Client: The target is a TauD/TfdA-like domain-containing protein from Pseudomonas.

Target sequence: MILTKLDYSMLKPEAVVAQFKEDFSFSSDIVVLDLPKADEQRPTPKHWKDDCHSNYDDLFLQLSRHVGDVFGYSDLQNGKLIQEIFPIFKDRNKQLGSGSVHLELHTEDPALAYRADVLGFLCVRNDDKIPNLLSCPDFSTIDATLKHRLTENRYTILSDRPSTIEYKPKALETAVLQESPAEGYSFIYDPVYVDYSKMSHCEELVFKDFITLVESATFNLSMNEAQVLFINNYKCAHGRPEFTPRYDGTDRWLKRVQISKDISKHLDREYSLDIIADI

Starting minibinder: SKIEALRAAAGNFDDNLFKVGFKMAKEAPTKEEKIEILEIMLQGTADSDFSPEQKEGYSEFLRGIIARVRAQ

Here is the predicted structure of the unmutated complex.
Amino acid sequence: MILTKLDYSMLKPEAVVAQFKEDFSFSSDIVVLDLPKADEQRPTPKHWKDDCHSNYDDLFLQLSRHVGDVFGYSDLQNGKLIQEIFPIFKDRNKQLGSGSVHLELHTEDPALAYRADVLGFLCVRNDDKIPNLLSCPDFSTIDATLKHRLTENRYTILSDRPSTIEYKPKALETAVLQESPAEGYSFIYDPVYVDYSKMSHCEELVFKDFITLVESATFNLSMNEAQVLFINNYKCAHGRPEFTPRYDGTDRWLKRVQISKDISKHLDREYSLDIIADI
Amino acid sequence: SKIEALRAAAGNFDDNLFKVGFKMAKEAPTKEEKIEILEIMLQGTADSDFSPEQKEGYSEFLRGIIARVRAQ
Repeated sequence: MILTKLDYSMLKPEAVVAQFKEDFSFSSDIVVLDLPKADEQRPTPKHWKDDCHSNYDDLFLQLSRHVGDVFGYSDLQNGKLIQEIFPIFKDRNKQLGSGSVHLELHTEDPALAYRADVLGFLCVRNDDKIPNLLSCPDFSTIDATLKHRLTENRYTILSDRPSTIEYKPKALETAVLQESPAEGYSFIYDPVYVDYSKMSHCEELVFKDFITLVESATFNLSMNEAQVLFINNYKCAHGRPEFTPRYDGTDRWLKRVQISKDISKHLDREYSLDIIADI
Repeated sequence: SKIEALRAAAGNFDDNLFKVGFKMAKEAPTKEEKIEILEIMLQGTADSDFSPEQKEGYSEFLRGIIARVRAQ
């Protein structure tokens, strides 16, 4: 795992993007930035449809635009480029960013043939120090038999997104571990949304070992106000532990963006969701 | 001009030229220039050797952007 920390907390806000352009590299699995703190923020909103502006949004978007092409999905928060992550009471029992139950480790959008290359997160508020759960396993060092099986076995990853009329929920048939000369190892992880009924006994044993491997590499990363986190979505899984929201304007509030190295990969209609371009 | 260079090159439109054109449209200073660049790309996509699936995806994406820029 390659984690890079960049401290810009003492820079003037107008200098941050220029410095980040010099420092950023795709060689890291995780990048953590400290930004200069802005003026007081509004209370944590009750719903993502409310006015959710923060004094960090413009800088967060500028940094994200340097990482790659920012995009949204038309079916996610009405197509917002920057999504809101905070507890919403109606969602409290759902495994969602707006929930409060344990959110299992997963790679984002694992049922898409081409998912976001990088996820960006900004922390507006986290006084309760609720951690992000992260796992970025080193697959180059695992048992050779397990590695071979994970690259050869085909598993069915289910989509939890609604389909259009006449469209069945799309599933992805794939190896959960992939190797390329350019990128090394990448993985797909979402045990909550895998079709176990299609596994042979041997495939199920291999998949259980995969779960143990990914879960055993879990670590916590608590974000503080004015921190940005960029996560390689092909090398890291993420989640969040259970917590108790207050619903009083003081709850943990993050912002999220999806970032692509090559927006054209997301335009193949056979495998793509409807995206909203940052233009 | 950069737009005329794109138009000339769009006779052999490919993925690399799509990326160049998309960046040009993002950086263009006016709505009219954005639309002009995007329409060159749309025609280039239609005339290209792209697969039917790519032509459909690229064309739908470009038409969507053009409509949003016009509505601004």

Consultant: Nothing here is measured: the structures and all effects on binding are computed predictions.

Client: What does Tyr58→Ile/Phe61→Val do in the binder's fourth helix?

Consultant: It is predicted to impair binding relative to the start, which remains our reference, the best design so far. Both original rings rest on the target's Leu267, and Phe61 also reaches its Ile275 and Ala277. The variant has no reliable pose; smaller, branched side chains probably cover this hydrophobic patch poorly.

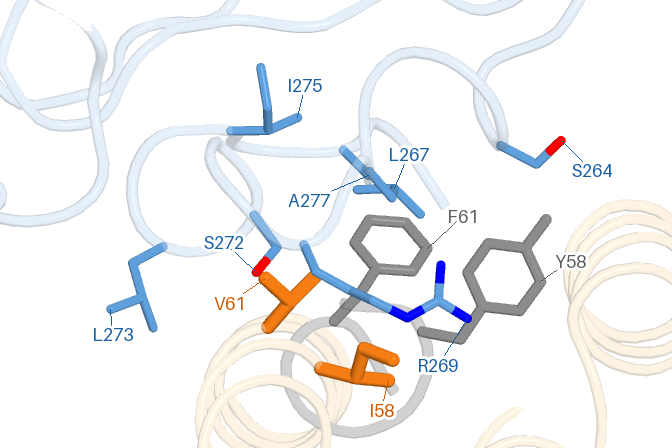
Tyr58→Ile/Phe61→Val near target Leu267, Ile275 and Ala277, with old side chains gray, new ones orange and target residues blue. Only one of the repeated predictions is pictured each time, with dashes for its possible hydrogen bonds; the text counts only contacts that most of the models share.

Client: And Phe61→Leu/Ile65→Val, on the same helix?

Consultant: This variant underperforms the reference in silico. Binder Ile65 normally lies against target Ala277 and Ile279, extending the patch under Phe61. Both replacements are nonpolar but smaller, and no convincing complex emerges, suggesting that hydrophobicity alone is insufficient.

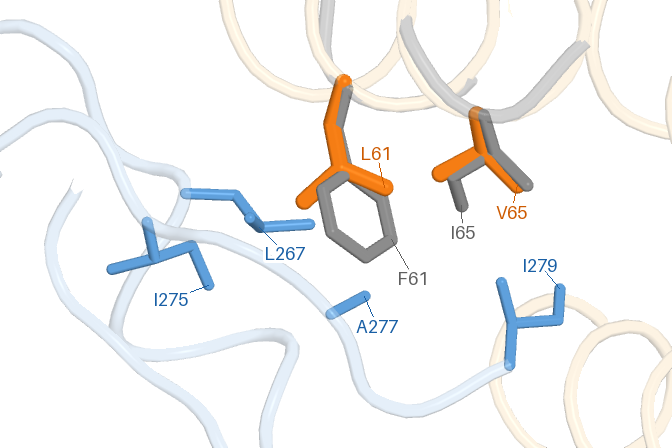
Phe61→Leu/Ile65→Val laid onto the reference pose, beside target Leu267, Ile275, Ala277 and Ile279.

Client: What about Phe18→Asn/Arg68→Val?

Consultant: Predicted affinity is lower. In the reference, Phe18 on helix 2 contacts target Ser264 and Leu267, while Arg68 on helix 4 hydrogen-bonds to the target backbone at Ala277. Asparagine lacks the broad ring and valine's side chain cannot donate that bond. Either loss could matter, but the variant's placement is uncertain.

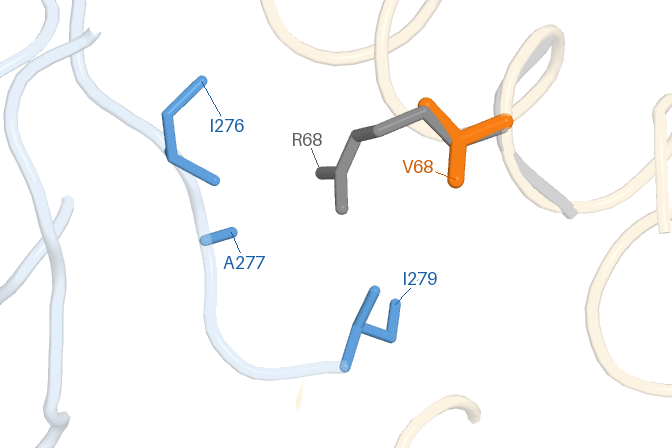
Arg68→Val superimposed on the reference pose, near target Ile276, Ala277 and Ile279.

Client: How does Lys19→Arg fare on helix 2?

Consultant: Predicted binding is essentially unchanged, so the reference keeps lysine. Both side chains form a salt bridge with target Asp262. Arginine also packs against that residue, with no evident benefit, so either positive group seems adequate.

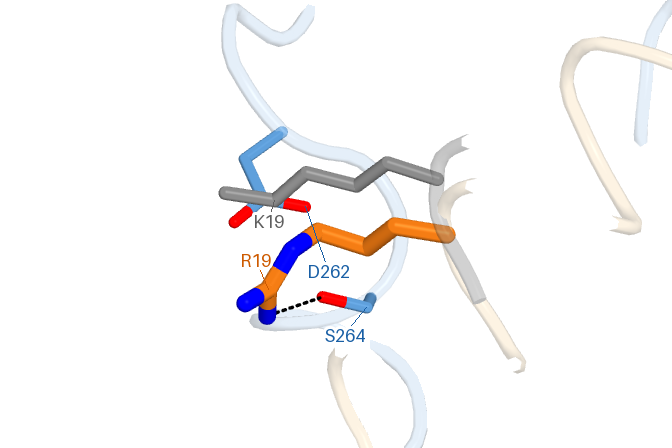
Lys19→Arg beside target Asp262 and Ser264.

Client: What happens with Glu53→Arg/Glu60→His on helix 4?

Consultant: The pair is predicted to improve binding, and both mutations enter the reference. Glu53 only grazes target Arg269, whereas Arg53 lies against target Asp268, Glu270 and Tyr271, forming salt bridges with both acids. Glu60 has no persistent contact, but His60 rests on target Arg269 and hydrogen-bonds to it and Asp274. Replacing negative charges near this acidic loop plausibly helps, though neither mutation is tested alone.

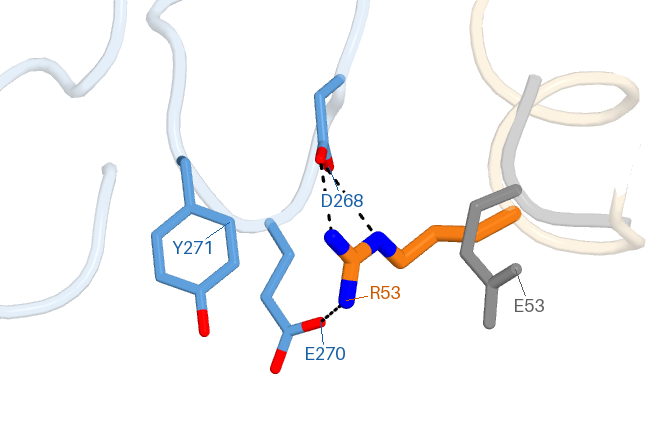
Glu53→Arg with target Asp268, Glu270 and Tyr271.

Client: From there, what does Phe61→Trp/Arg68→Val do?

Consultant: It underperforms badly in silico. In this reference, binder Arg68 leans on target Ile276 and Phe61 occupies its hydrophobic patch. Tryptophan may be too bulky, or valine too short; without a dependable pose, the cause stays open.

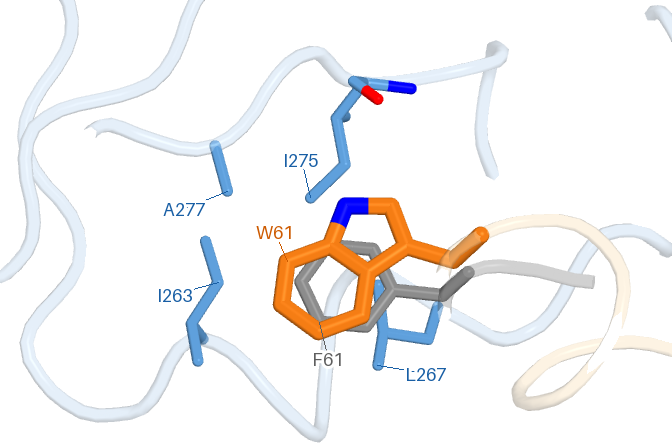
Phe61→Trp among target Ile263, Leu267, Ile275 and Ala277.

Client: And Phe22→Val/His60→Arg?

Consultant: Predicted affinity is much lower. Phe22, on helix 2, sits against target Ile263 and Ala277, while valine merely brushes Ile263 and Ile279. Arg60 makes a salt bridge with target Asp274 but gives up histidine's contacts with Arg269. The binder shifts, picking up contacts elsewhere while its Arg53 loses both salt bridges and its Leu38 leaves target Ile279. The new contacts apparently cannot offset the disruption.

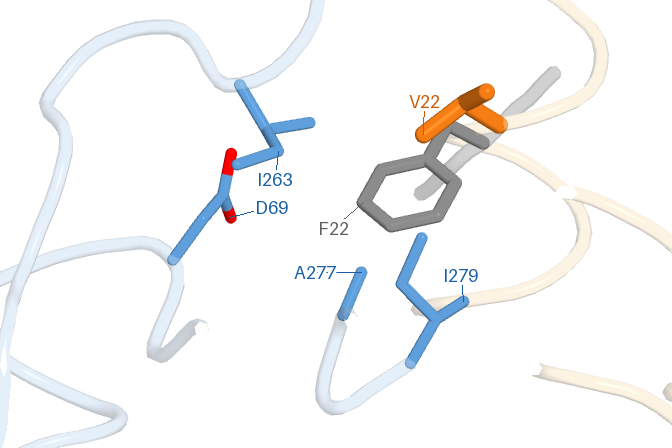
Phe22→Val near target Asp69, Ile263, Ala277 and Ile279.

Client: What does Phe61→Leu do by itself?

Consultant: It is predicted to impair binding severely. Phenylalanine spans target Leu267, Ile275 and Ala277, and with leucine the binder cannot be placed confidently. This isolates position 61 and suggests that the patch needs the ring's size and flat shape.

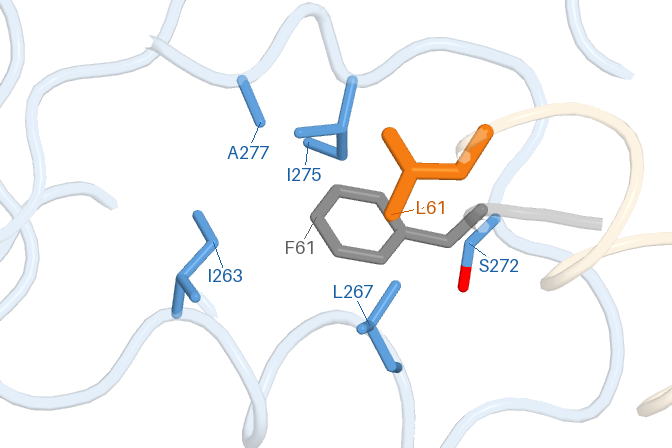
Phe61→Leu with target Ile263, Leu267, Ile275 and Ala277.

Client: How about Phe18→Arg/Leu38→Met?

Consultant: Predicted affinity falls far below the reference's. Binder Phe18 normally covers target Ser264 and Leu267, and Leu38, on helix 3, meets target Ile279. No trustworthy pose results. Putting a charge against the target's leucine could be costly, although methionine may contribute too.

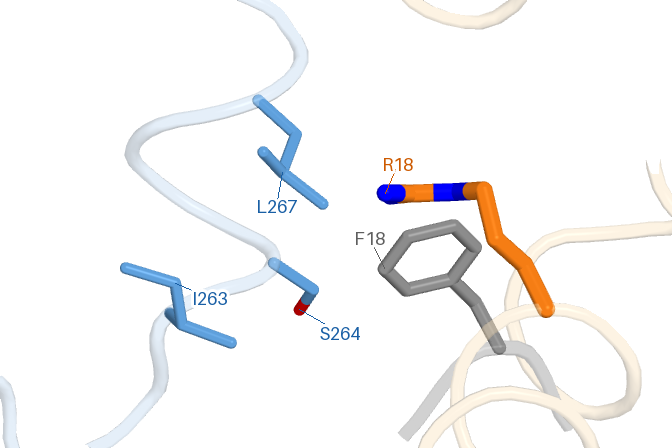
Phe18→Arg beside target Ile263, Ser264 and Leu267.

Client: What comes of His60→Gln/Gln72→Ile?

Consultant: The variant underperforms in silico. Gln60 keeps a hydrogen bond to target Asp274 but loses Arg269, and binder Arg53 loses its salt bridge to target Glu270. At the binder's tail, Gln72 hardly reaches target Ile279, and isoleucine finds no steady partner. The thinner polar network seems the likelier cause.

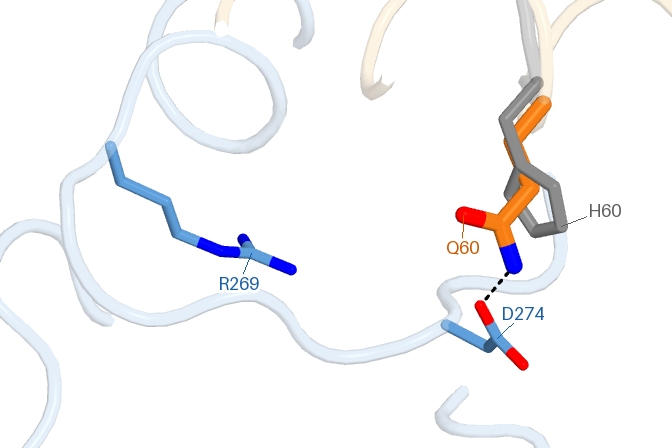
His60→Gln with target Arg269 and Asp274.

Client: And Ile65→Leu?

Consultant: Predicted affinity is higher, so Leu65 joins the reference. Isoleucine touches target Ala277 and Ile279, leucine only Ile279. Binder Val69 now meets Ile279 too, while Leu38 loses contact with it. Moving the side chain's branch outward may suit the helix or the local fit, but the contacts alone do not explain the gain.

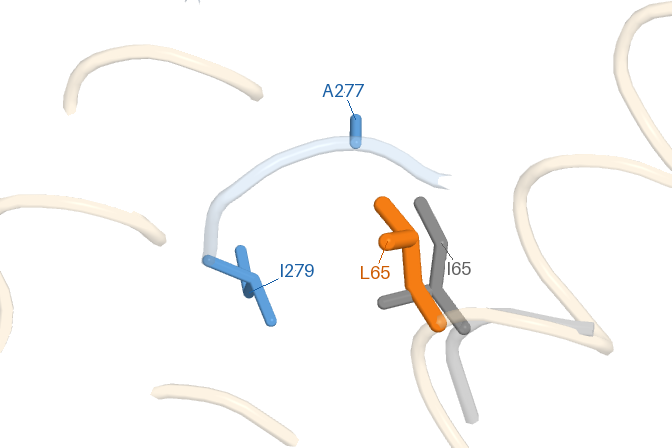
Ile65→Leu beside target Ala277 and Ile279.

Client: What is the effect of Phe61→Tyr/Val69→Glu?

Consultant: Together they are predicted to impair binding greatly. The reference's Phe61 touches target Ile263, Leu267, Ile275 and Ala277, and its Val69 touches Ile279. The mutations bring a hydroxyl and a charge to nonpolar contacts, where shedding water is probably costly, though the variant's bound arrangement is unresolved.

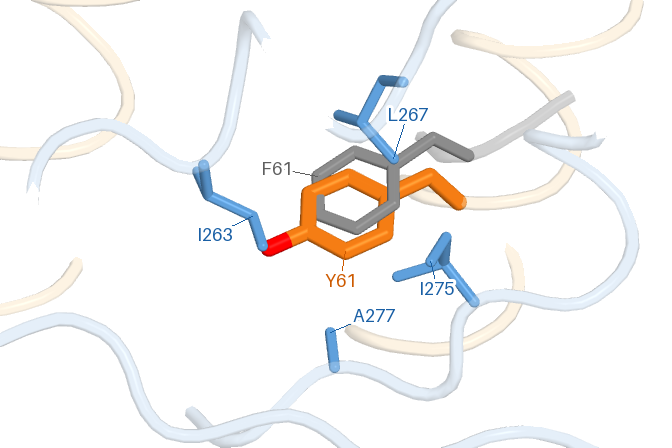
Phe61→Tyr among target Ile263, Leu267, Ile275 and Ala277.

Client: What about His60→Gln/Phe61→Tyr?

Consultant: This underperforms by a wide margin in silico. Gln60 loses histidine's contacts with target Arg269 and Asp274 and only skims Ser272. Tyr61 touches the same residues as phenylalanine, so any penalty there may come from burying its hydroxyl. The earlier Gln60 variant suffers less, which points toward tyrosine without isolating it.

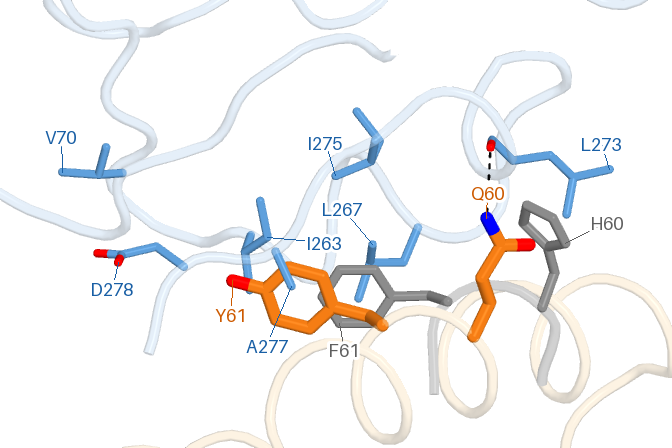
His60→Gln/Phe61→Tyr with target residues including Ile263, Leu267, Ile275 and Ala277.

Client: How does Phe22→Trp/Gln54→Lys compare?

Consultant: It outperforms the reference in silico, and both mutations are carried forward. Trp22 retains phenylalanine's contacts in this reference, with target Asp69, Ile263 and Ala277, while reaching Ile279 and adding a hydrogen bond to Asp69. Binder Leu38 regains target Ile279 as binder Lys26 leaves it. Position 54, on helix 4, makes no lasting contact either way. Tryptophan's larger ring and NH donor offer the likelier explanation, but the pair is not separated.

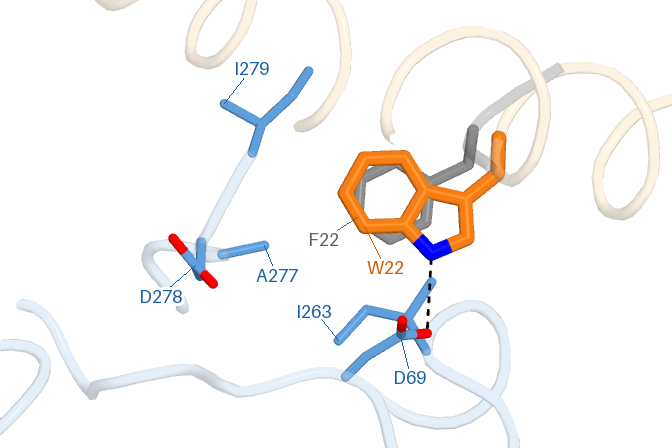
Phe22→Trp with target Asp69, Ile263, Ala277 and Ile279.

Client: And Lys19→Val/Phe61→Arg?

Consultant: Predicted affinity is sharply lower. Val19 cannot form the salt bridge to target Asp262. Arg61 hydrogen-bonds to the target backbone at Leu267, Ser272 and Ile275 and lies against Leu267 and Leu273, but abandons Ile263 and Ala277. The binder moves: its Trp22 loses target Asp69, and its Asp15 approaches the like-charged target Asp268. The new hydrogen bonds seem poor compensation.

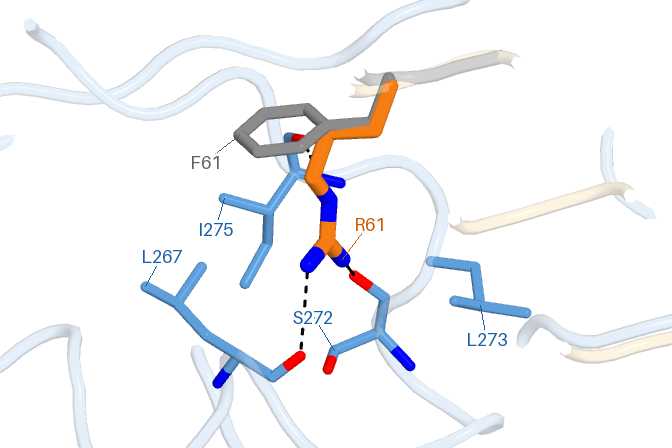
Phe61→Arg near target Leu267, Ser272, Leu273 and Ile275, with the reference binder laid onto the new pose.

Client: Which design is best overall?

Consultant: The one carrying Phe22→Trp/Glu53→Arg/Gln54→Lys/Glu60→His/Ile65→Leu. Its predicted affinity is far higher than the start's, and its interface is modelled with confidence.

Final sequence: SKIEALRAAAGNFDDNLFKVGWKMAKEAPTKEEKIEILEIMLQGTADSDFSPRKKEGYSHFLRGLIARVRAQ

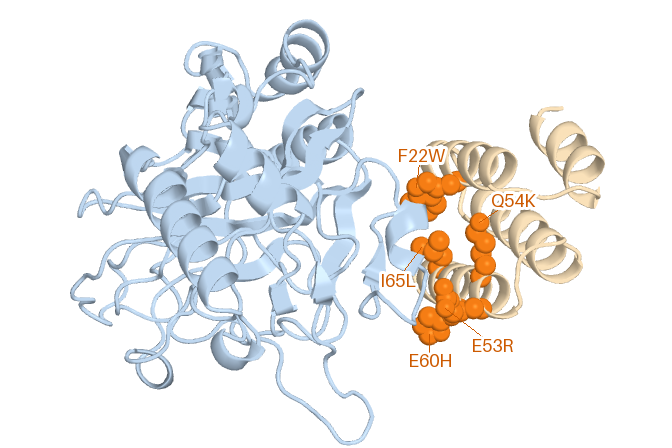
The whole final complex, with the target pale blue, the binder pale orange and side chains that differ from the start as orange spheres.

Client: What does this target want from a binder?

Consultant: The predictions favor a closely fitted hydrophobic center. Binder Phe61 covers target Ile263, Leu267, Ile275 and Ala277, and every variant replacing it fares worse, although only leucine is tested alone. Binder Phe18 and Tyr58 add rings around target Leu267, while binder Leu38, Leu65 and Val69 gather around target Ile279, with leucine preferred to isoleucine at 65. At 22, the favored design has tryptophan, combining nonpolar packing with a hydrogen bond to target Asp69.

Around that center, they favor positive or hydrogen-bonding side chains facing the target's acids: lysine or arginine at 19 for Asp262, Lys26 for Asp69, Arg53 for Asp268 and Glu270, and His60 for Asp274. Binder Arg68 also bonds to the target backbone at Ala277. With the caution that most mutations come in pairs, the predictions argue against shrinking the central rings, putting charges or hydroxyls into the hydrophobic patch, and facing the target's acidic loop with glutamates.